The target was a MarR-family DNA-binding transcriptional regulator from Bradyrhizobium, with the sequence: MPETAARDDVKGQELQLGLHGQRLGFRVRRLHHLLSQRVVEAFAPYGLRPGSLTMMVLISANPGYSQVELSRIGNLDKSAIVTIVDDLETRGLAIRGRSSSDRRRNSLFLTAQGEKLMKEMHQLAMATEQPLRDGLSPEEFDQLFELLEKARALVATAS

The starting design was an 89-residue minibinder: MSEAQEFFGYNIKHNEAMPYYLKFKEILKDFYEKNKENFTKEMLRNFIRDFLKEKKGEIPTLTSEEELEKFIEMFLDFIEIDYPEIINQ

In silico complex, binder last:
């Protein structure tokens, strides 16, 4: 493989990747890891449990589904969901409809406050990607976005 | 398994692990330096296990030995990215 200007540009800071540098999967995993750290740091001031934004997104997209139904459909750990949903309810971000004595079977909805916070946190998560938007041209960013989705689809359909 | 099931399941567990991994990083370098001359991957795995067991009550999905091993593997994956020199000895 030809050497890239990127290695020369970050001399002294770039860790030698060895054979892993040839693997697209490793590079994707590394980028994901770096972005995830930024998101965790960005969300720290909210004091929410890990997974709270994802749960609010899930409830918002599937209003009226119960905790049991969301767990089954999403293949989610039951104990994690219980803890997160209870916390969201305590904070006034989600509510349960009272259709069953088993709280896990009651319908779930975000409150107006929950919808607002979910959208705010989503925008904050989007903002953590600003280094990519600053360092890539608009064309490069759009192409990266498109190619990542194409790659996902190709792998998902491979026999 | 549907794409929605796979996506939401992975996202929740990964998000749950990352904050604890960041706390773990605070003690990892000291552990490595103290054990550097005889360091093995199994020593690292046991160190991660001990850390996670100490945090068990704080991690809702950490309910079994199987789940513990999954979290250990996630930590090892994160370490390979952040500190490959520790993993690739």
């Amino acid at each position: 493989m030809p050497e890239t200007a990127a290695r020369d540009d970050v001399k002294g800071q770039e860790l030698q990747l060895g054979l892993h540098g040839q693997r697209l999967g490793f590079r994707v995993r590394r980028l994901h890891h770096l972005l995830s750290q930024r998101v965790v740091e960005a969300f720290a001031p909210y004091g929410l449990r890990p997974g709270s934004l994802t749960m609010m997104v899930l409830i918002s997209a599937n209003p009226g589904y119960s905790q049991v139904e969301l767990s089954r459909i999403g293949n989610l750990d039951k104990s994690a969901i219980v803890t997160i949903v209870d916390d969201l309810e305590t904070r006034g971000l989600a509510i349960r409809g009272r259709s069953s004595s088993d709280r896990r079977r009651n319908s779930l909805f975000l409150t107006a406050q929950g919808e607002k916070l979910m959208k705010e946190m989503h925008q904050l998560a989007m903002a953590t990607e600003q280094p990519l938007r600053d360092g890539l041209s608009p064309e490069e960013f759009d192409q990266l976005f498109e190619l990542l989705e194409k790659a996902r689809a190709l792998v998902a359909t491979a026999s | 398994m549907s794409e929605a099931q796979e996506f939401f399941g992975y996202n929740i567990k990964h998000n749950e692990a990352m904050p604890y991994y960041l706390k773990f990083k605070e003690i990892l370098k000291d552990f490595y330096e103290k054990n550097k001359e005889n360091f093995t991957k199994e020593m690292l795995r046991n160190f991660i296990r001990d850390f996670l067991k100490e945090k068990k009550g704080e991690i809702p999905t950490l309910t079994s030995e199987e789940e513990l091993e999954k979290f250990i593997e996630m930590f090892l994956d994160f370490i390979e990215i952040d500190y490959p020199e520790i993993i690739n000895q």

In the starting model, binder helix 1 lay across a largely nonpolar target surface that included Val40, Pro50, Thr54, Leu58 and Leu76. Binder helix 3 met a more polar patch around target Arg29, Arg30 and His33, and the loop preceding it rested on target Ala80 and Thr83. All structures and outcomes described here were predicted computationally, and none was measured. Each mutant was made from, and compared with, the best design so far, termed the incumbent.

The replacement Asn15Leu, in helix 1, was predicted to be neutral and was not kept. A hydrogen bond to target Thr54 gave way to glancing contacts with Ser36, Val40 and Pro50. The binder shifted, and its Gly9 backbone gained a hydrogen bond to target His32, possibly in compensation.

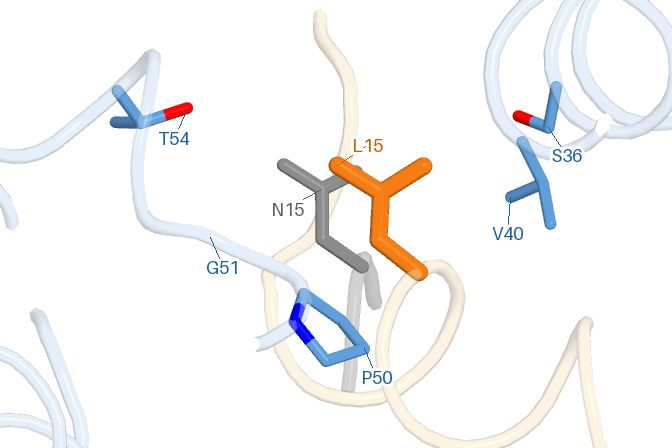
Asn15Leu beside target Ser36, Val40, Pro50 and Thr54, with the old side chain gray, the new one orange and target residues blue. Throughout, dashed lines are the polar contacts of just the one model drawn; the discussion ignores those that don't recur across predictions.

Ile81Phe, in helix 3, performed much like the incumbent in silico. The ring added target Phe26 to existing contacts with Arg29, Arg30 and His33, but binder Glu80 lost its salt bridge to Arg29, so the effects may have cancelled.

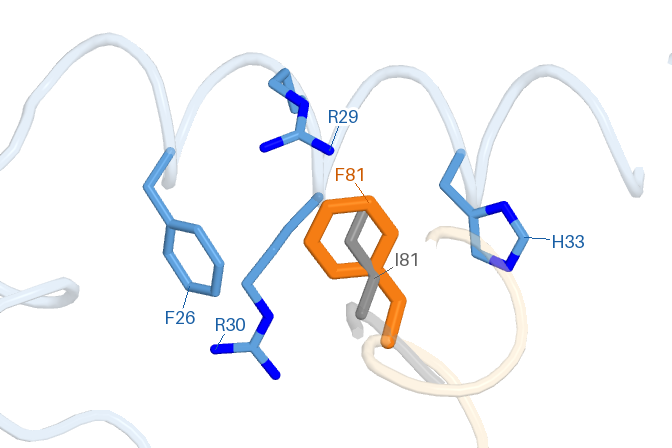
Ile81Phe among target Phe26, Arg29, Arg30 and His33.

In the loop, Thr61Ile was expected to leave affinity essentially unchanged. Threonine had touched target Asp77 and Ala80, whereas isoleucine kept only Ala80, suggesting that the Asp77 contact contributed little.

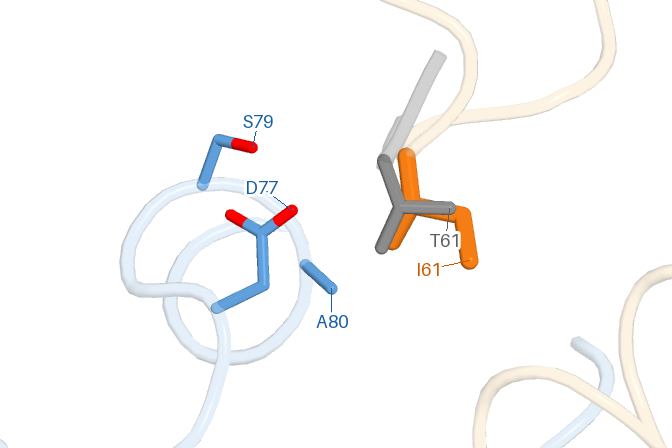
Thr61Ile near target Asp77, Ser79 and Ala80.

Gln5Leu, in helix 1, was predicted to bind about as well as the incumbent. Leucine still lay against target Ile73 but gave up a hydrogen bond to its backbone and a contact with Gly74, both apparently dispensable.

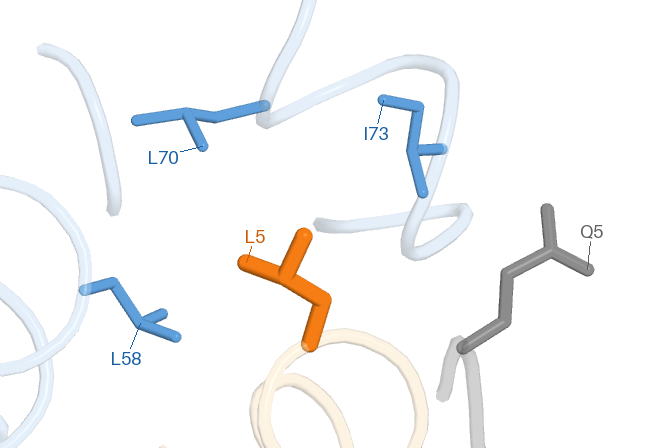
Gln5Leu near target Leu58, Leu70 and Ile73, with the old binder superposed on the new pose.

With Asn11Gln, in helix 1, the modelled interface improved, and this mutant became the incumbent. Asparagine had only grazed target Thr54, whereas glutamine settled against it, probably through the reach of its extra methylene group. Binder Lys13 and Pro60 also gained contacts with target Leu76 and Ile84, respectively, and binder Thr63 formed a hydrogen bond to target Asp77, although binder Met18 left target Gln37.

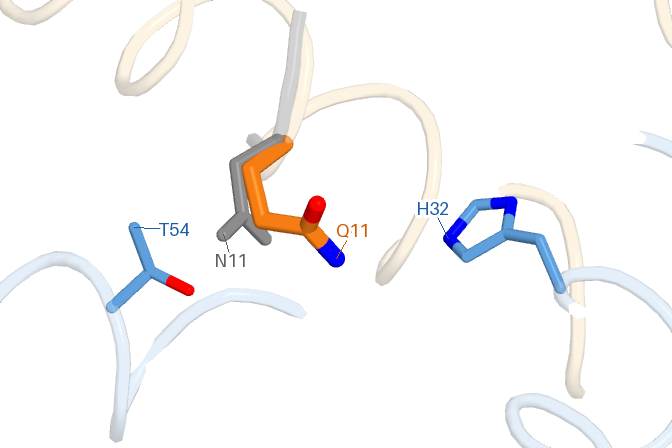
Asn11Gln with target His32 and Thr54.

Lys41Leu, in helix 2, made no appreciable difference in silico. Neither side chain was in sustained contact with the target.

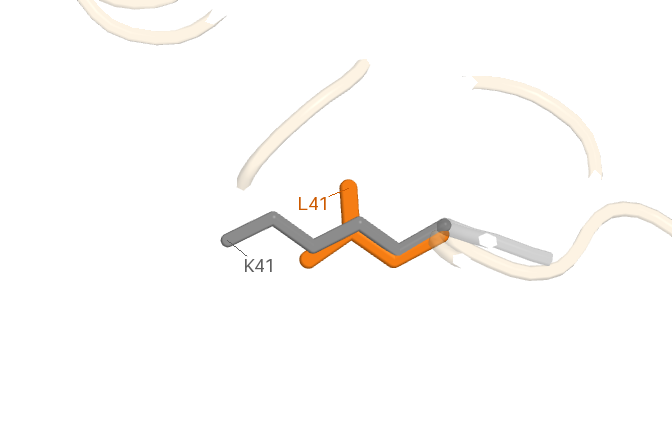
Lys41Leu, with no target residue near enough to be drawn.

The loop mutant Pro60Val was predicted to bind better and was carried forward. Proline had touched target Ala80, Thr83 and Ile84; valine kept the first two and reached Arg49, while binder Thr61 lost its contact with Ala80. Removing the proline ring may have let the loop adjust while preserving a small nonpolar side chain.

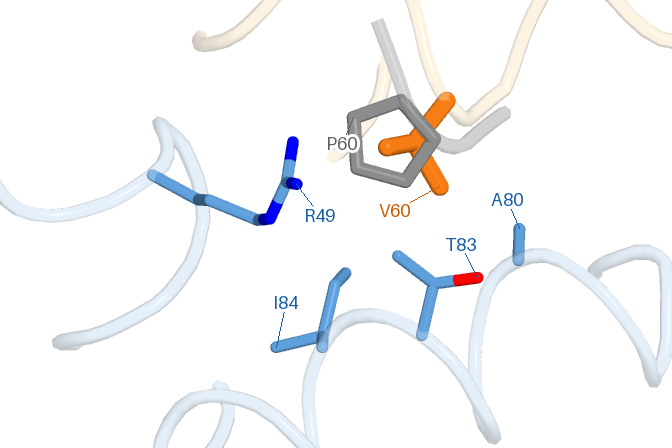
Pro60Val among target Arg49, Ala80, Thr83 and Ile84.

Leu22Tyr, in helix 1, was predicted to be neutral. Leucine had rested on target Gln37 and Val40, while the larger tyrosine merely brushed Glu41. The contacts did not explain why this loss was tolerated.

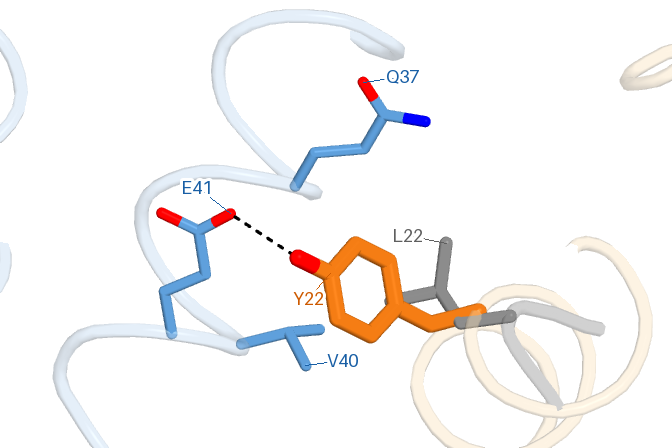
Leu22Tyr beside target Gln37, Val40 and Glu41.

A mutant combining Gly9His, Ile12His, Val60Met and Glu80Tyr underperformed in silico. In a shifted pose, binder Met60 reached a broad target patch including Thr54, Met55, Leu76 and Ile84, and binder His9 met target Gly74. However, histidine at position 12 lost the isoleucine's contacts with target Gly51 and Leu76. Tyrosine at position 80 exchanged a hydrogen bond to target His20 and the Arg29 salt bridge for packing against His20 and Phe26. A polar histidine plausibly suited the nonpolar surface poorly, but no single replacement could be blamed.

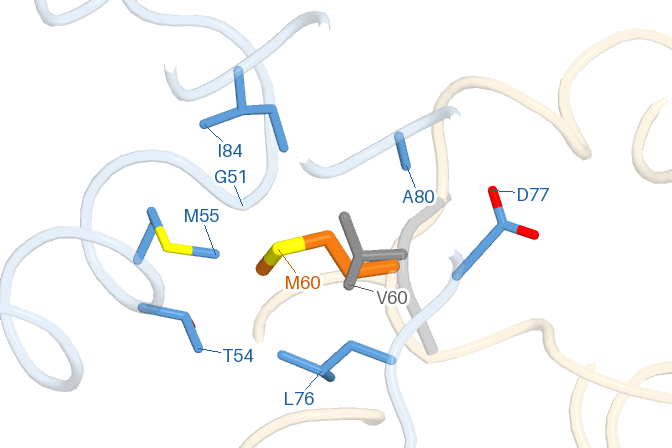
Val60Met near target Thr54, Met55, Leu76 and Ile84, with the old binder superposed on the new pose.

Together, Glu3Val, Lys13Leu, Glu58Arg and Ile81His were expected to reduce affinity. Binder position 3 lost its salt bridge to target Arg152, and position 13 its contact with target Leu76, while Arg58 brought a like charge near target Arg49. Binder His81 added target Phe26, but the neighbouring Glu80 lost its salt bridge. That bridge had also vanished in the neutral Ile81Phe mutant, so its loss alone seemed an insufficient explanation.

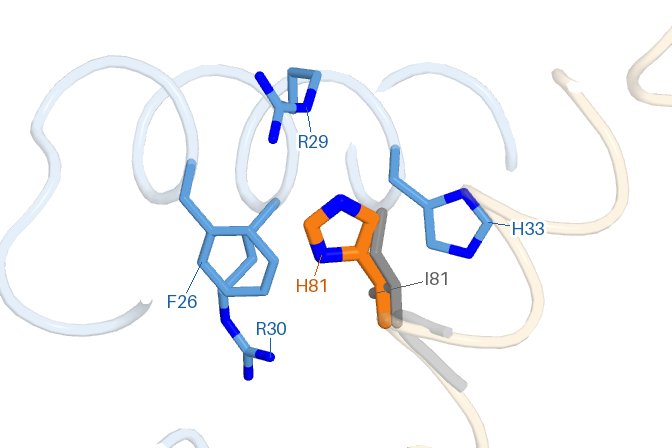
Ile81His among target Phe26, Arg29, Arg30 and His33.

With Glu16Leu, in helix 1, the modelled interface deteriorated. Both side chains lay against target Pro50, and the only contact lost was the hydrogen bond from binder Glu80 to target His20, elsewhere in the interface. The cause remained unclear.

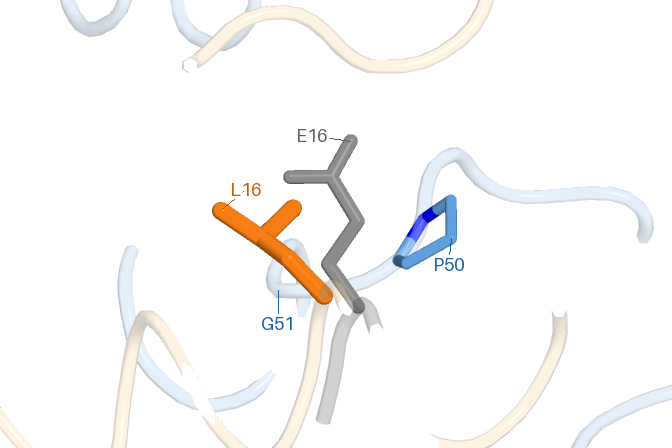
Glu16Leu beside target Pro50 and Gly51.

The combination of Gln5His, Glu80Leu, Ile81Trp and Pro84Ala was predicted to bind far worse. The binder could not be placed reliably, so its new contacts were unknown. Removing an acid and adding a bulky ring near target Arg29 may have disrupted the fit of helix 3, although neither change was isolated.

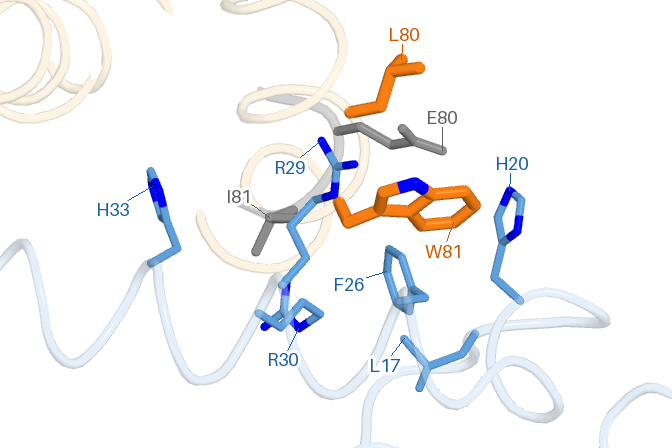
Ile81Trp and Glu80Leu with target His20, Phe26, Arg29, Arg30 and His33.

Pro19Ala, in helix 1, outperformed the incumbent in silico and succeeded it. Alanine kept the contact with target Pro50 but not Val40. Binder His14 gained a hydrogen bond to target Ser36, and binder Met18 regained target Gln37, while binder Tyr21 and Glu80 lost their contacts with target His33 and His20, respectively. Proline cannot donate a backbone hydrogen bond, so the benefit may have come from a more regular helix.

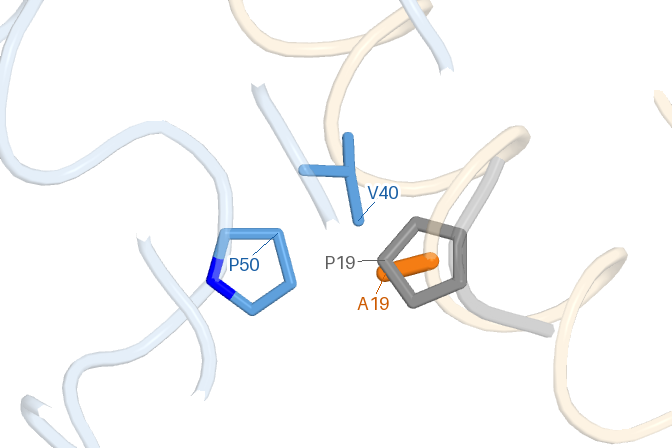
Pro19Ala beside target Val40 and Pro50.

Phe8Leu, in helix 1, left predicted binding about the same. Phenylalanine had covered target Thr54, Val57 and Leu58, whereas leucine reached only Leu58, and hydrogen bonds to target Ser36 and Arg49 disappeared elsewhere. Why these losses cost so little was not evident.

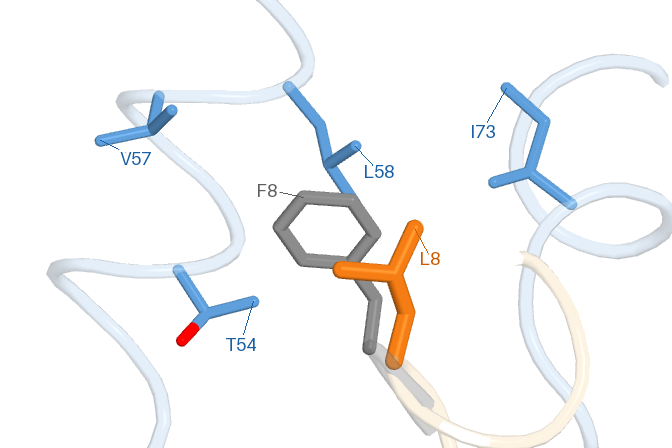
Phe8Leu near target Thr54, Val57, Leu58 and Ile73.

Introduced together, Glu6Ala, Asn15Leu, Lys53Glu and Asn88His were predicted to be beneficial, and all four were retained. Binder position 15 exchanged packing against target Pro50 for light contacts across Val39, Val40, Pro50, Gly51 and Thr54. Binder position 6 remained at the margin, near target Ile73 to Asn75, and positions 53 and 88 made no lasting contact. Asn15Leu alone had been neutral in the starting design, and the contacts did not identify the source of the gain.

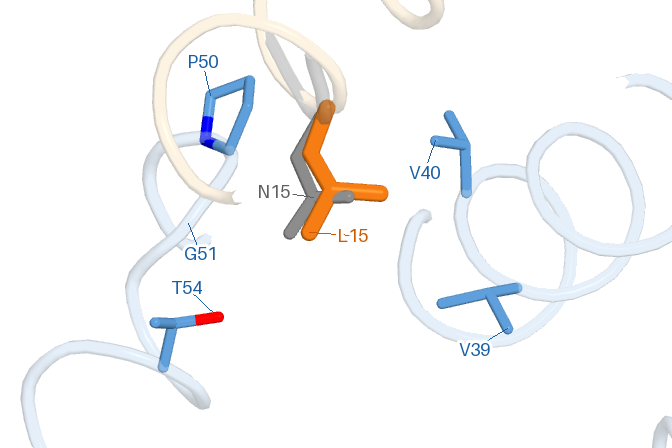
Asn15Leu among target Val39, Val40, Pro50, Gly51 and Thr54.

The mutant carrying Gln5Ala, Leu15Val, Leu22Phe and Glu85Lys underperformed in silico. Binder Ala5 kept target Ile73, Val15 settled on target Pro50, and Phe22 added target Glu41, while Lys85 stayed clear of the interface. Binder His14 lost its hydrogen bond to target Ser36, and Val60 its contact with target Arg49, which may have outweighed the additions.

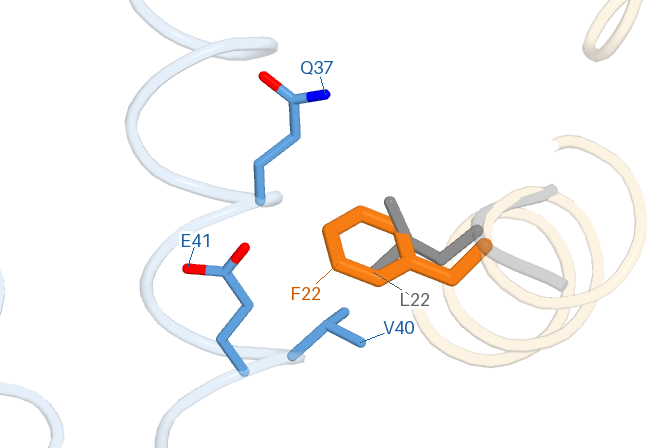
Leu22Phe beside target Gln37, Val40 and Glu41.

Gln11Phe, Glu16Gln, Ile81Met and Pro84Ala were jointly predicted to be deleterious. Binder Gln16 gained a hydrogen bond to the backbone of target Pro50, Met81 added target Arg30, and Ala84 reached target Leu15. Binder Phe11, however, only skimmed target Thr54. This might have undone the earlier benefit of glutamine, though the four effects could not be separated.

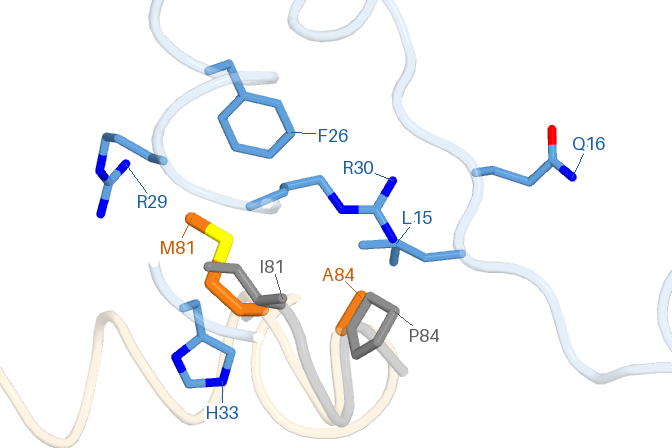
Ile81Met and Pro84Ala with target Leu15, Phe26, Arg29, Arg30 and His33.

Phe8Tyr was predicted to be neutral and was not adopted. Both rings rested on target Thr54 and Leu58, suggesting that the hydroxyl was simply tolerated, and a hydrogen bond gained between binder Thr63 and target Asp77 brought no clear advantage.

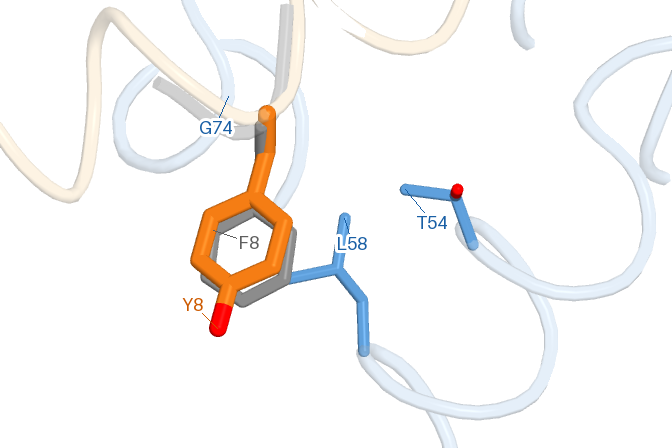
Phe8Tyr near target Thr54, Leu58 and Gly74.

The best design overall thus carried Glu6Ala, Asn11Gln, Asn15Leu, Pro19Ala, Lys53Glu, Pro60Val and Asn88His. It far outperformed the starting design in silico, and its interface was modelled with confidence.

Its sequence was: MSEAQAFFGYQIKHLEAMAYYLKFKEILKDFYEKNKENFTKEMLRNFIRDFLEEKKGEIVTLTSEEELEKFIEMFLDFIEIDYPEIIHQ

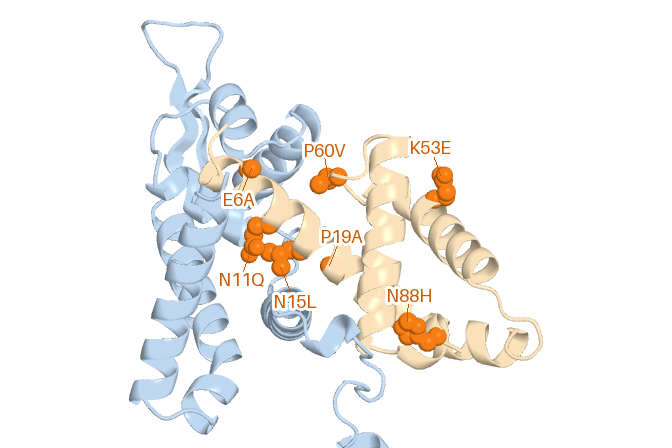
The final complex, with the target pale blue, the binder pale orange and side chains differing from the start as orange spheres.

For this target, the predictions favored an interface carried mainly by helix 1, with nonpolar binder residues Phe8, Ile12, Met18 and Leu22 covering the surface around target Val40, Thr54, Leu58 and Leu76. Position 8 also accepted leucine or tyrosine, and position 22 tyrosine. The best-supported preferences came from single replacements: glutamine at 11 to reach target Thr54, alanine over proline at 19, valine over proline at 60 beside target Ala80 and Thr83, and glutamate over leucine at 16. The favored design also paired binder Glu3 with target Arg152, His14 with target Ser36, and Asp82 with target His33, while isoleucine or phenylalanine served at binder position 81. On the weaker evidence of combined replacements, the predictions argued against histidine at 12, phenylalanine at 11, tryptophan at 81 and removal of the acids at 3 and 80. Larger side chains often added contacts without improving predicted binding.